How do you grip a protein surface that mixes exposed backbone with charges of both signs? Each of those groups is content in water, so a binder has to offer it a well-placed partner. That is the problem at this site on the flagellar biosynthesis protein FlhA, from Gammaproteobacteria.

Here is the target: MRVALGRAIVQQWFAGQETLNVMGLDAQLEQVLVQAMNGNGAMEPGLAETLMTQAQQALERHESSGEPPVLVVQHSLRAVLSRFLRRRLRHMSVLSQAEIPDDRTLRVTTVVGGR

And here is our starting minibinder, 89 residues long: DREKRRLVRVRATLTAQRPIDGRVIAFASFRYPDGVTEITKAPADVTLAAGGTRIVYLRHRPEDPDVRLIAVTAIEEDGTPIPARGRRV

Predicted complex (target, then binder):
């Protein structure tokens, strides 16, 4: 079950920290991606390239601040984005908000597609 | 007593669009003036008919009291969105 894997990933990167500094998606970008999923799961080529570029840049910023390579997204996007982003960003962990243990707070310190 | 003075509570009202018998998760999103966002969640077990409502309380202890509630959302365990509205209480 993905919840058990989420706990293991959180333990690996954050141990018992109460607040988890993570990457998140820009809200407008997230909405566009959800709409693409409703169509048939295919991203337009321009959107796909923009997403990959923005994710790479965000990951570089996030890791340069000493934070682990963890992106948290809404449930419907987790599997697709994990598969897509692993094409170039193999070490990034993609979790859904539902997979985070209930006793943790997410702090979104880096935004893919924004600032 | 420091913990009590910093606690922010959110009253979220979830409205089922279809029958729900299972676990749901509510989320509250908070934003600081510098743009940083914090998200907290609260699970609940519910049994609701379509159109039924459920109140879920979320708790958050922000690092800085200068924080604004910007969104309340909710999902069923499979990720299906549940209409939700909320306010600080």
């Amino acid at each position: 079950m993905r919840v058990a894997l989420g706990r293991a990933i959180v333990q690996q990167w954050f141990a018992g920290q109460e607040t988890l500094n993570v990457m998140g998606l820009d809200a407008q970008l997230e909405q566009v991606l959800v709409q693409a999923m409703n169509g048939n799961g295919a991203m337009e080529p321009g959107l796909a390239e923009t997403l990959m570029t923005q994710a790479q840049q965000a990951l570089e910023r996030h890791e340069s601040s000493g934070e682990p390579p963890v992106l948290v997204v809404q449930h419907s996007l987790r599997a697709v984005l994990s598969r897509f982003l692993r094409r170039r960003l193999r070490h990034m962990s993609v979790l859904s908000q539902a997979e985070i243990p209930d006793d943790r707070t997410l702090r979104v310190t880096t935004v893919v597609g924004g600032r | 007593d420091r913990e009590k003075r910093r606690l922010v509570r959110v009253r979220a009202t979830l409205t089922a669009q279809r029958p729900i018998d299972g676990r749901v998760i509510a989320f509250a999103s908070f934003r600081y003036p510098d743009g940083v966002t914090e998200i907290t969640k609260a699970p609940a077990d519910v049994t609701l008919a379509a159109g039924g409502t459920r109140i879920v309380y979320l708790r958050h202890r922000p690092e800085d009291p200068d924080v604004r509630l910007i969104a309340v959302t909710a999902i069923e365990e499979d990720g299906t969105p549940i209409p939700a509205r909320g306010r600080r209480v």

The binder's third strand pairs with the backbone of target Leu106 and Val108, while its side chains reach target Asp102 and Arg107. Every structure and outcome I describe is computed rather than measured. We compare each variant with the template, meaning the best design so far.

## Variant 1

Ile75→Tyr is predicted to be strongly affinity-lowering. The isoleucine, on the binder's fifth strand, only grazes target Ala98. With tyrosine, no reliable complex emerges. The ring may be too bulky, but so slight a contact explains little. We keep isoleucine.

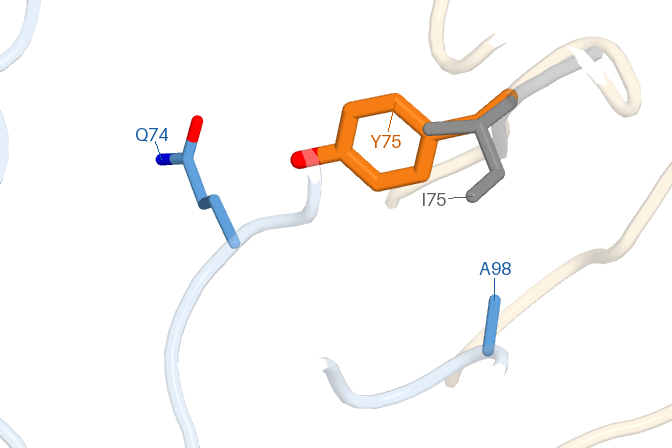
Ile75→Tyr near target Gln74 and Ala98, with the old side chain gray, the new one orange and target residues blue. Here and below, any dashes link polar atoms that lie close in one sampled model; the description keeps to bonds found in a majority of the models.

## Variant 2

In the modelled complex, Arg23→Asn is a sharply affinity-reducing change. This second-strand arginine forms a salt bridge with target Asp102. Asparagine is short and neutral, and losing that charge pair is probably why the binder no longer docks convincingly. Arginine stays.

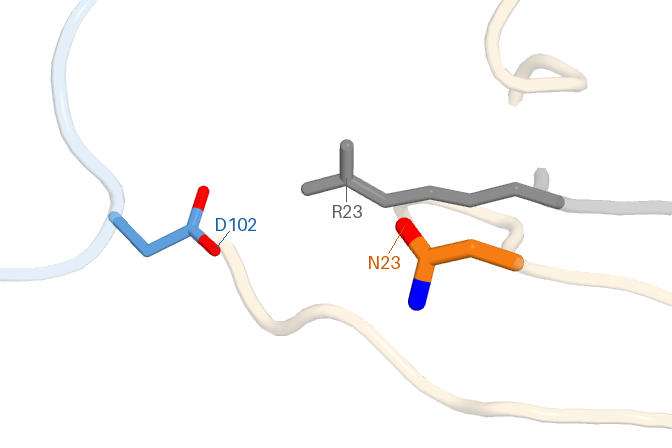
Arg23→Asn beside target Asp102.

## Variant 3

If I had to sum up the prediction for Glu63→His/Asp78→Gln in a word, it'd be better. Both sit in binder loops. Glu63 hardly reaches target Arg107, whereas histidine hydrogen-bonds to it. Position 78 bonds to target His75 through its own backbone either way. The new bond is suggestive, but this pair alone can't assign credit. Both replacements enter the template.

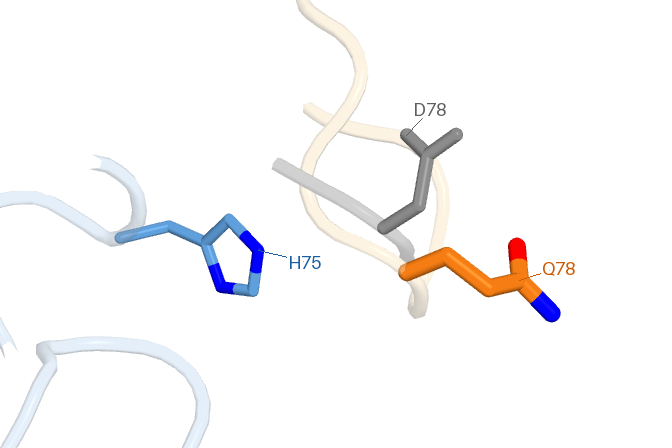
Asp78→Gln beside target His75.

## Variant 4

Introduce Phe27→Tyr/Ile39→Val and what you get is a steep decline in predicted binding. Binder Phe27, on strand two, rests against target Gln97, and Ile39, on strand three, pairs backbones with target Leu106. Adding a hydroxyl and removing a carbon leaves no dependable pose. Either could be responsible, and we keep neither.

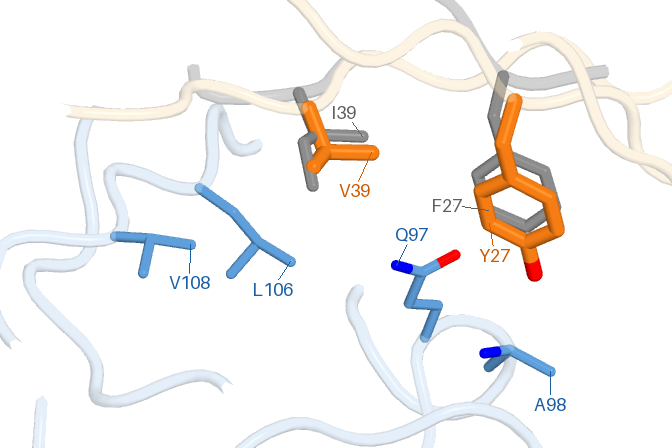
Phe27→Tyr/Ile39→Val with target Gln97, Ala98, Leu106 and Val108.

## Variant 5

Ile39→Ala is computed to be strongly affinity-lowering. Yet the backbone bond to target Leu106 survives, and binder Lys41 even gains packing against target Ile100. The contacts don't explain this one. Perhaps isoleucine, branched at its beta carbon, steadies the strand. It stays.

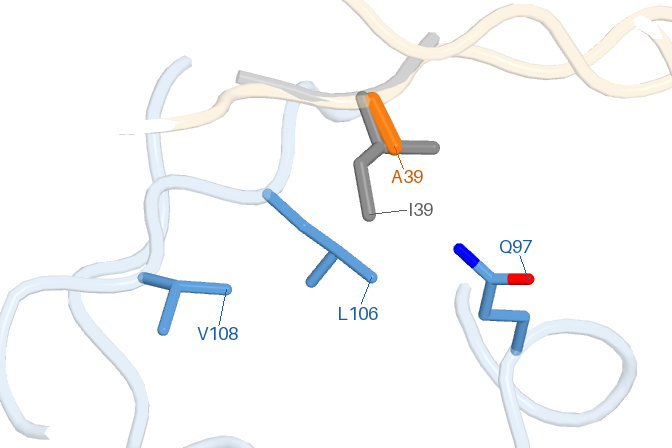
Ile39→Ala with target Gln97, Leu106 and Val108.

## Variant 6

For the bound minibinder, Thr40→His greatly reduces predicted affinity. This third-strand threonine nestles against target Thr105, which histidine only brushes. Next door, binder Lys41 loses its hydrogen bond to the backbone of target Ala98. I suspect the ring fits poorly and disturbs its neighbor. The template stands.

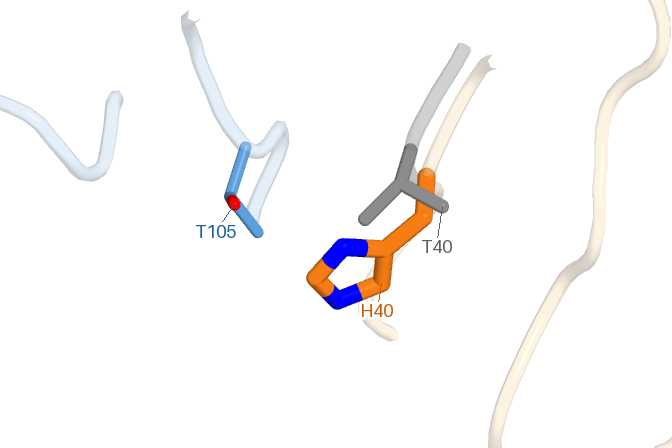
Thr40→His beside target Thr105.

## Variant 7

My summary of the prediction for Phe27→Arg is much worse. The ring lying against target Gln97 becomes a flexible, charged chain, and the binder can't be placed with confidence. That patch may prefer a flat, nonpolar face, so we retain phenylalanine.

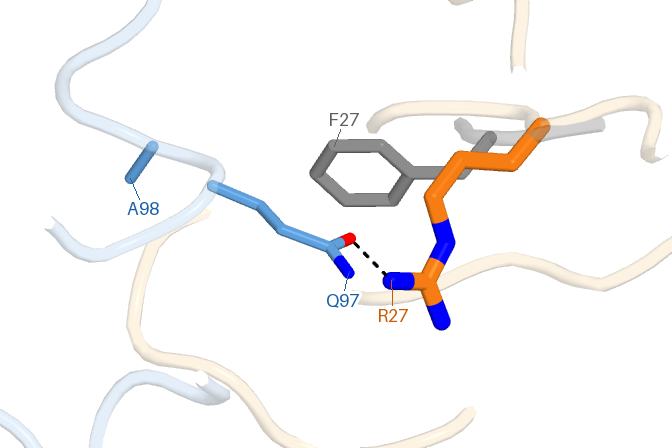
Phe27→Arg with target Gln97 and Ala98.

## Variant 8

Introduce Glu38→Asp and you get an improvement in predicted binding. Either acid, here on strand three, lies against target Thr105 and Arg107 and forms a salt bridge with the latter. What's new is that binder His63 also packs against Arg107. Being one methylene shorter may let aspartate draw this cluster together. It joins the template.

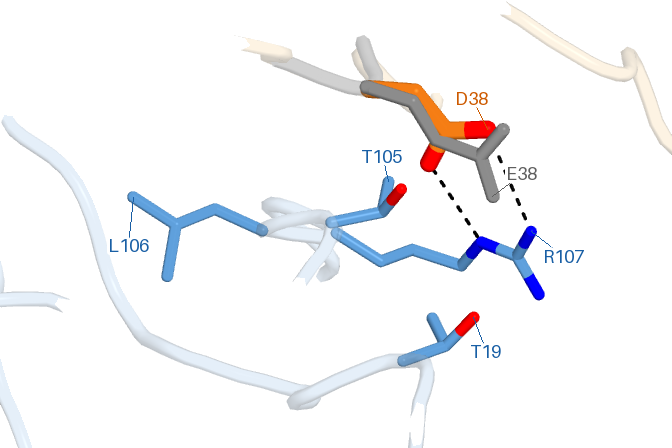
Glu38→Asp with target Thr19, Thr105, Leu106 and Arg107.

## Variant 9

Thr40→Ala is modelled as strongly affinity-lowering. In this template, threonine just skims target Thr105, and alanine makes no lasting contact. Binder Lys41 again loses its bond to target Ala98, suggesting that too little side chain disturbs it as well. We discard the variant.

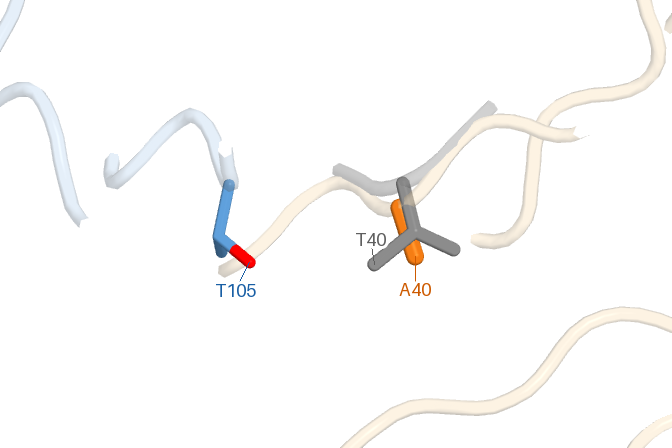
Thr40→Ala beside target Thr105.

## Variant 10

In the predicted complex, Gly79→Thr is an affinity-reducing change. Both loop residues make only glancing contact with target His75, and binder Thr40 gains packing against target Thr105, so the contacts offer no reason. Possibly the loop needs glycine's flexibility. Glycine remains.

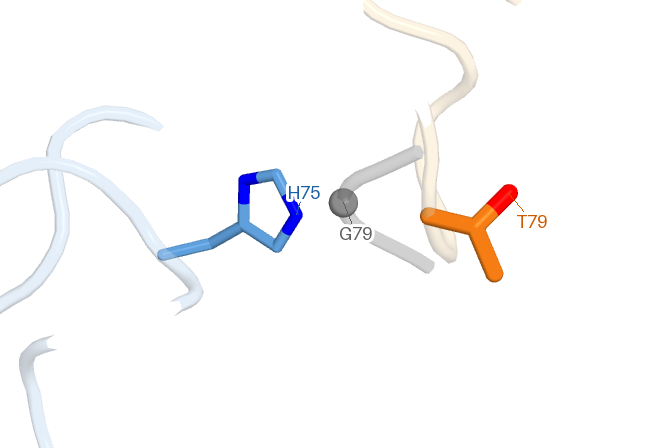
Gly79→Thr beside target His75.

## Variant 11

Put briefly, the prediction for Val36→Ser/Asp38→Glu is far worse. Both third-strand residues press against target Arg107, and after replacement no credible pose remains. We've undone an earlier gain, but earlier templates dock with glutamate, so losing valine's nonpolar surface probably contributes. Neither goes forward.

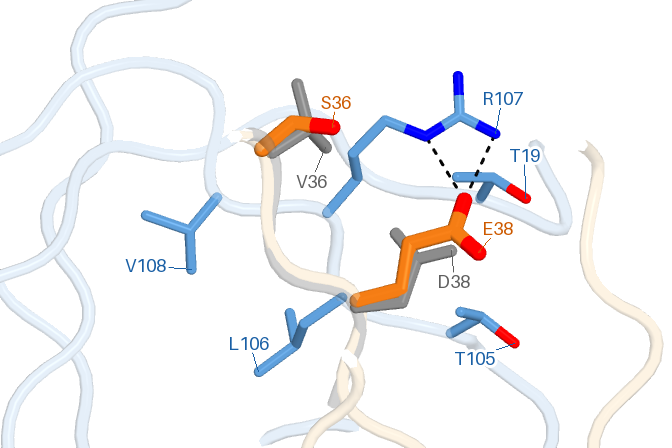
Val36→Ser/Asp38→Glu with target Thr19, Thr105, Leu106, Arg107 and Val108.

## Variant 12

Bring in Phe27→Asp and predicted binding declines. Aspartate scarcely meets target Gln97. Binder Ile75 gains packing against target Ala98, but binder Ile25 and Lys41 lose their contacts with that residue. The ring seems to help seat the whole patch, and we keep it.

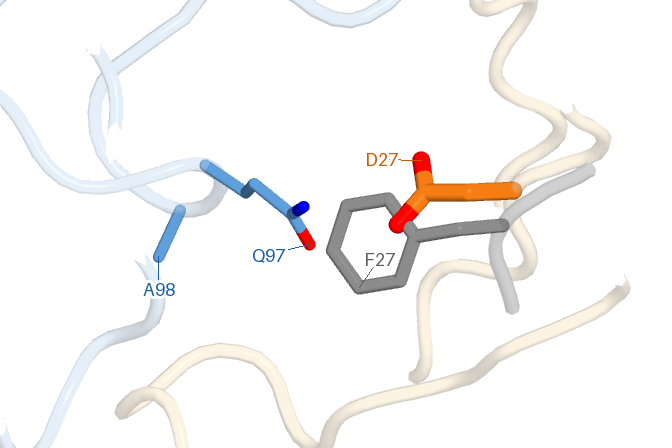
Phe27→Asp with target Gln97 and Ala98.

## Variant 13

Phe27→Arg/Lys41→Pro is predicted to be severely affinity-lowering. Lys41, on strand three, hydrogen-bonds to the backbones of target Gln97, Ala98 and Ile100 and forms a salt bridge with Asp102. Proline can't supply those bonds, and no trustworthy complex appears. But Arg27 does that alone, so proline's share is unknown. We drop both.

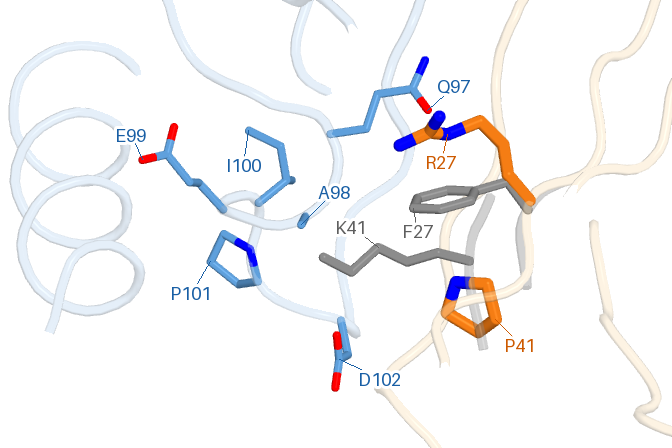
Phe27→Arg/Lys41→Pro laid onto the template's pose, with target Gln97 through Asp102.

## Variant 14

For the modelled binder, Phe27→Tyr/His60→Trp is a heavily affinity-reducing change. Phe27 leans on target Gln97, while His60, on strand four, lightly touches target Thr105. With both enlarged, docking becomes uncertain. Crowding is plausible, though neither replacement is tested alone. The template is unchanged.

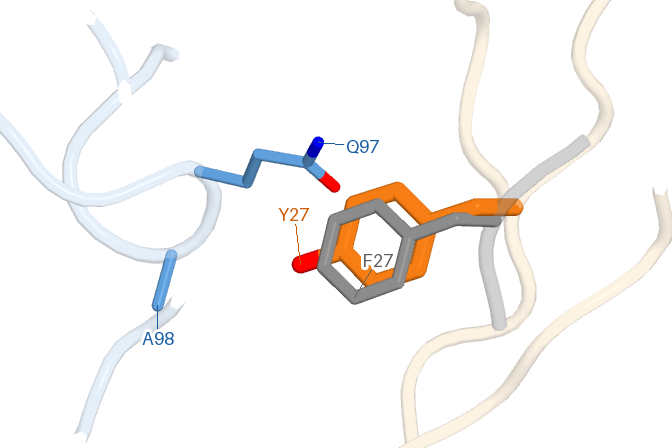
Phe27→Tyr with target Gln97 and Ala98.

## Variant 15

In a word, the prediction for Thr40→Val is better. Valine keeps threonine's branched shape but trades its hydroxyl for a methyl, turning a faint contact with target Thr105 into real packing. Given histidine and alanine, I infer that this spot favors a compact, branched, nonpolar group. Valine enters the template.

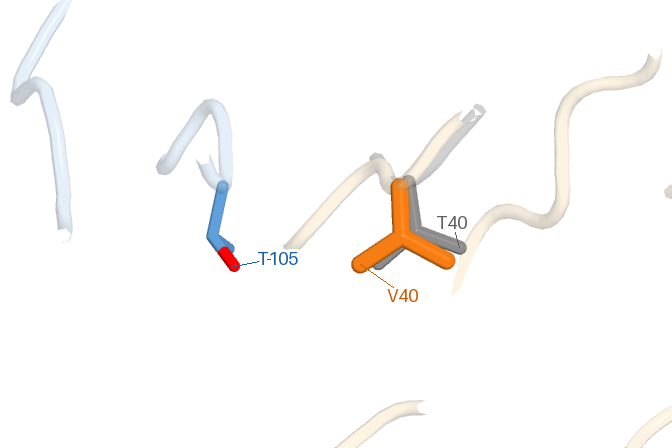
Thr40→Val beside target Thr105.

## Variant 16

Introduce Val40→Ser/His60→Leu and you get a large decline in expected binding. Serine gives up the packing against target Thr105, while leucine, like histidine, only grazes it. That points toward position 40 without isolating it. We keep neither.

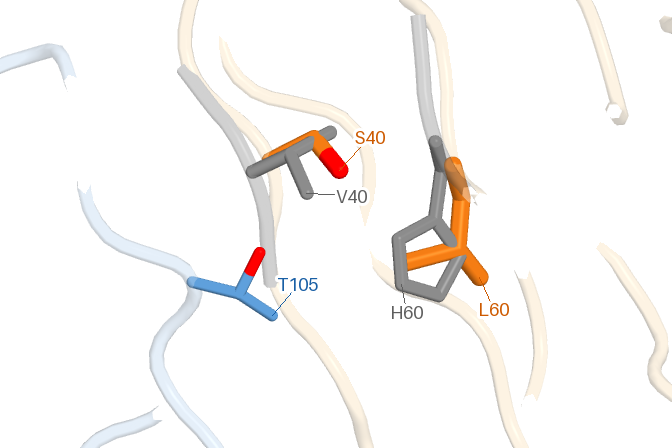
Val40→Ser/His60→Leu beside target Thr105.

## Variant 17

Lys41→Arg is computed to be strongly affinity-lowering. Arginine keeps the salt bridge to target Asp102, but its packing moves from Asp102 to Ile100, and one bond to the target backbone shifts from Ala98 to Pro101. Binder Ile25 also comes off Ala98. Apparently the geometry of lysine's small tip matters beyond its charge. Lysine stays.

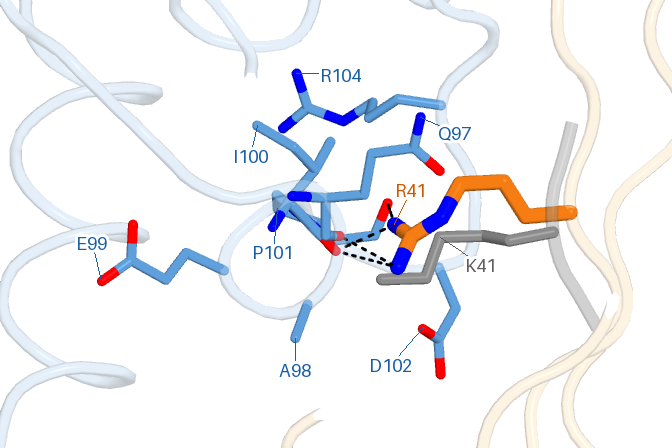
Lys41→Arg with target Gln97 through Asp102, and Arg104.

## Variant 18

In the modelled complex, Gln78→Asp is roughly affinity-neutral. The bond to target His75 uses the binder's backbone and survives the reversal. This suggests that His63 supplies the gain in variant 3. The template keeps glutamine.

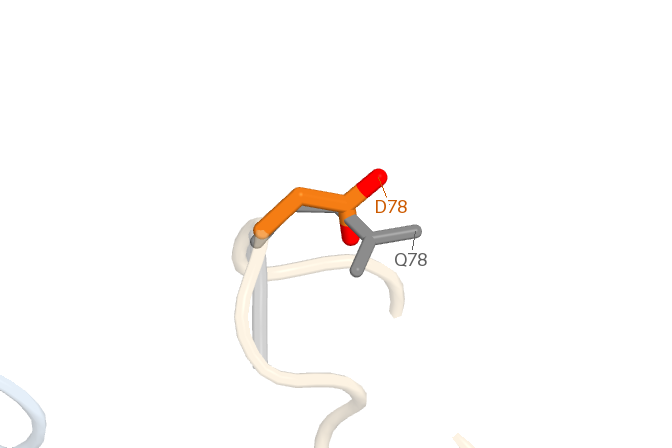
Gln78→Asp, with no target residue close enough to be drawn.

## What this target wants

The best design carries Glu38→Asp/Thr40→Val/Glu63→His/Asp78→Gln. It has a confidently modelled interface and is predicted to bind far better than the start.

Here is its sequence: DREKRRLVRVRATLTAQRPIDGRVIAFASFRYPDGVTDIVKAPADVTLAAGGTRIVYLRHRPHDPDVRLIAVTAIEEQGTPIPARGRRV

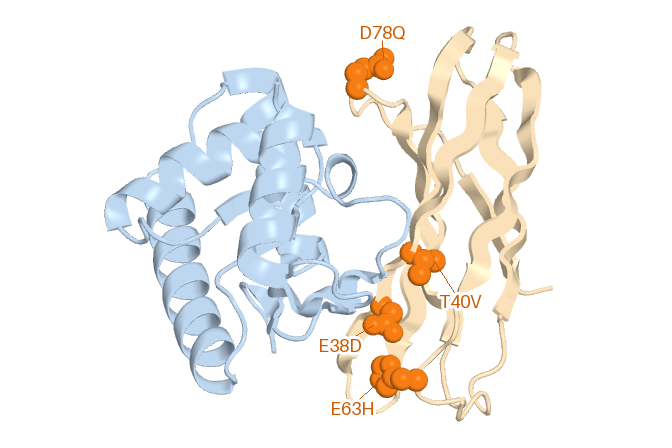
The whole final complex, with the target pale blue, the binder pale orange and side chains that differ from the start as orange spheres.

The predictions favor a binder strand that pairs with target Val108 and Leu106 through Thr37 and Ile39, with a compact, nonpolar Val40 against target Thr105. Around target Arg107, they favor a short acid at binder position 38 and a hydrogen-bonding histidine at 63, alongside the packing of Val36.

At the other end, they favor binder Arg23 and Lys41 facing target Asp102, with the lysine also bonding to the target backbone. Binder Ile25 and Phe27 provide nonpolar surfaces for target Ala98 and Gln97. Binder position 78 accepts glutamine or aspartate.

What they disfavor in the binder is charge at 27, asparagine at 23, alanine at 39, a tiny or bulky residue at 40, tyrosine at 75 and threonine at 79. Even arginine at 41 is predicted to cost a great deal, so match the shape as carefully as the charge.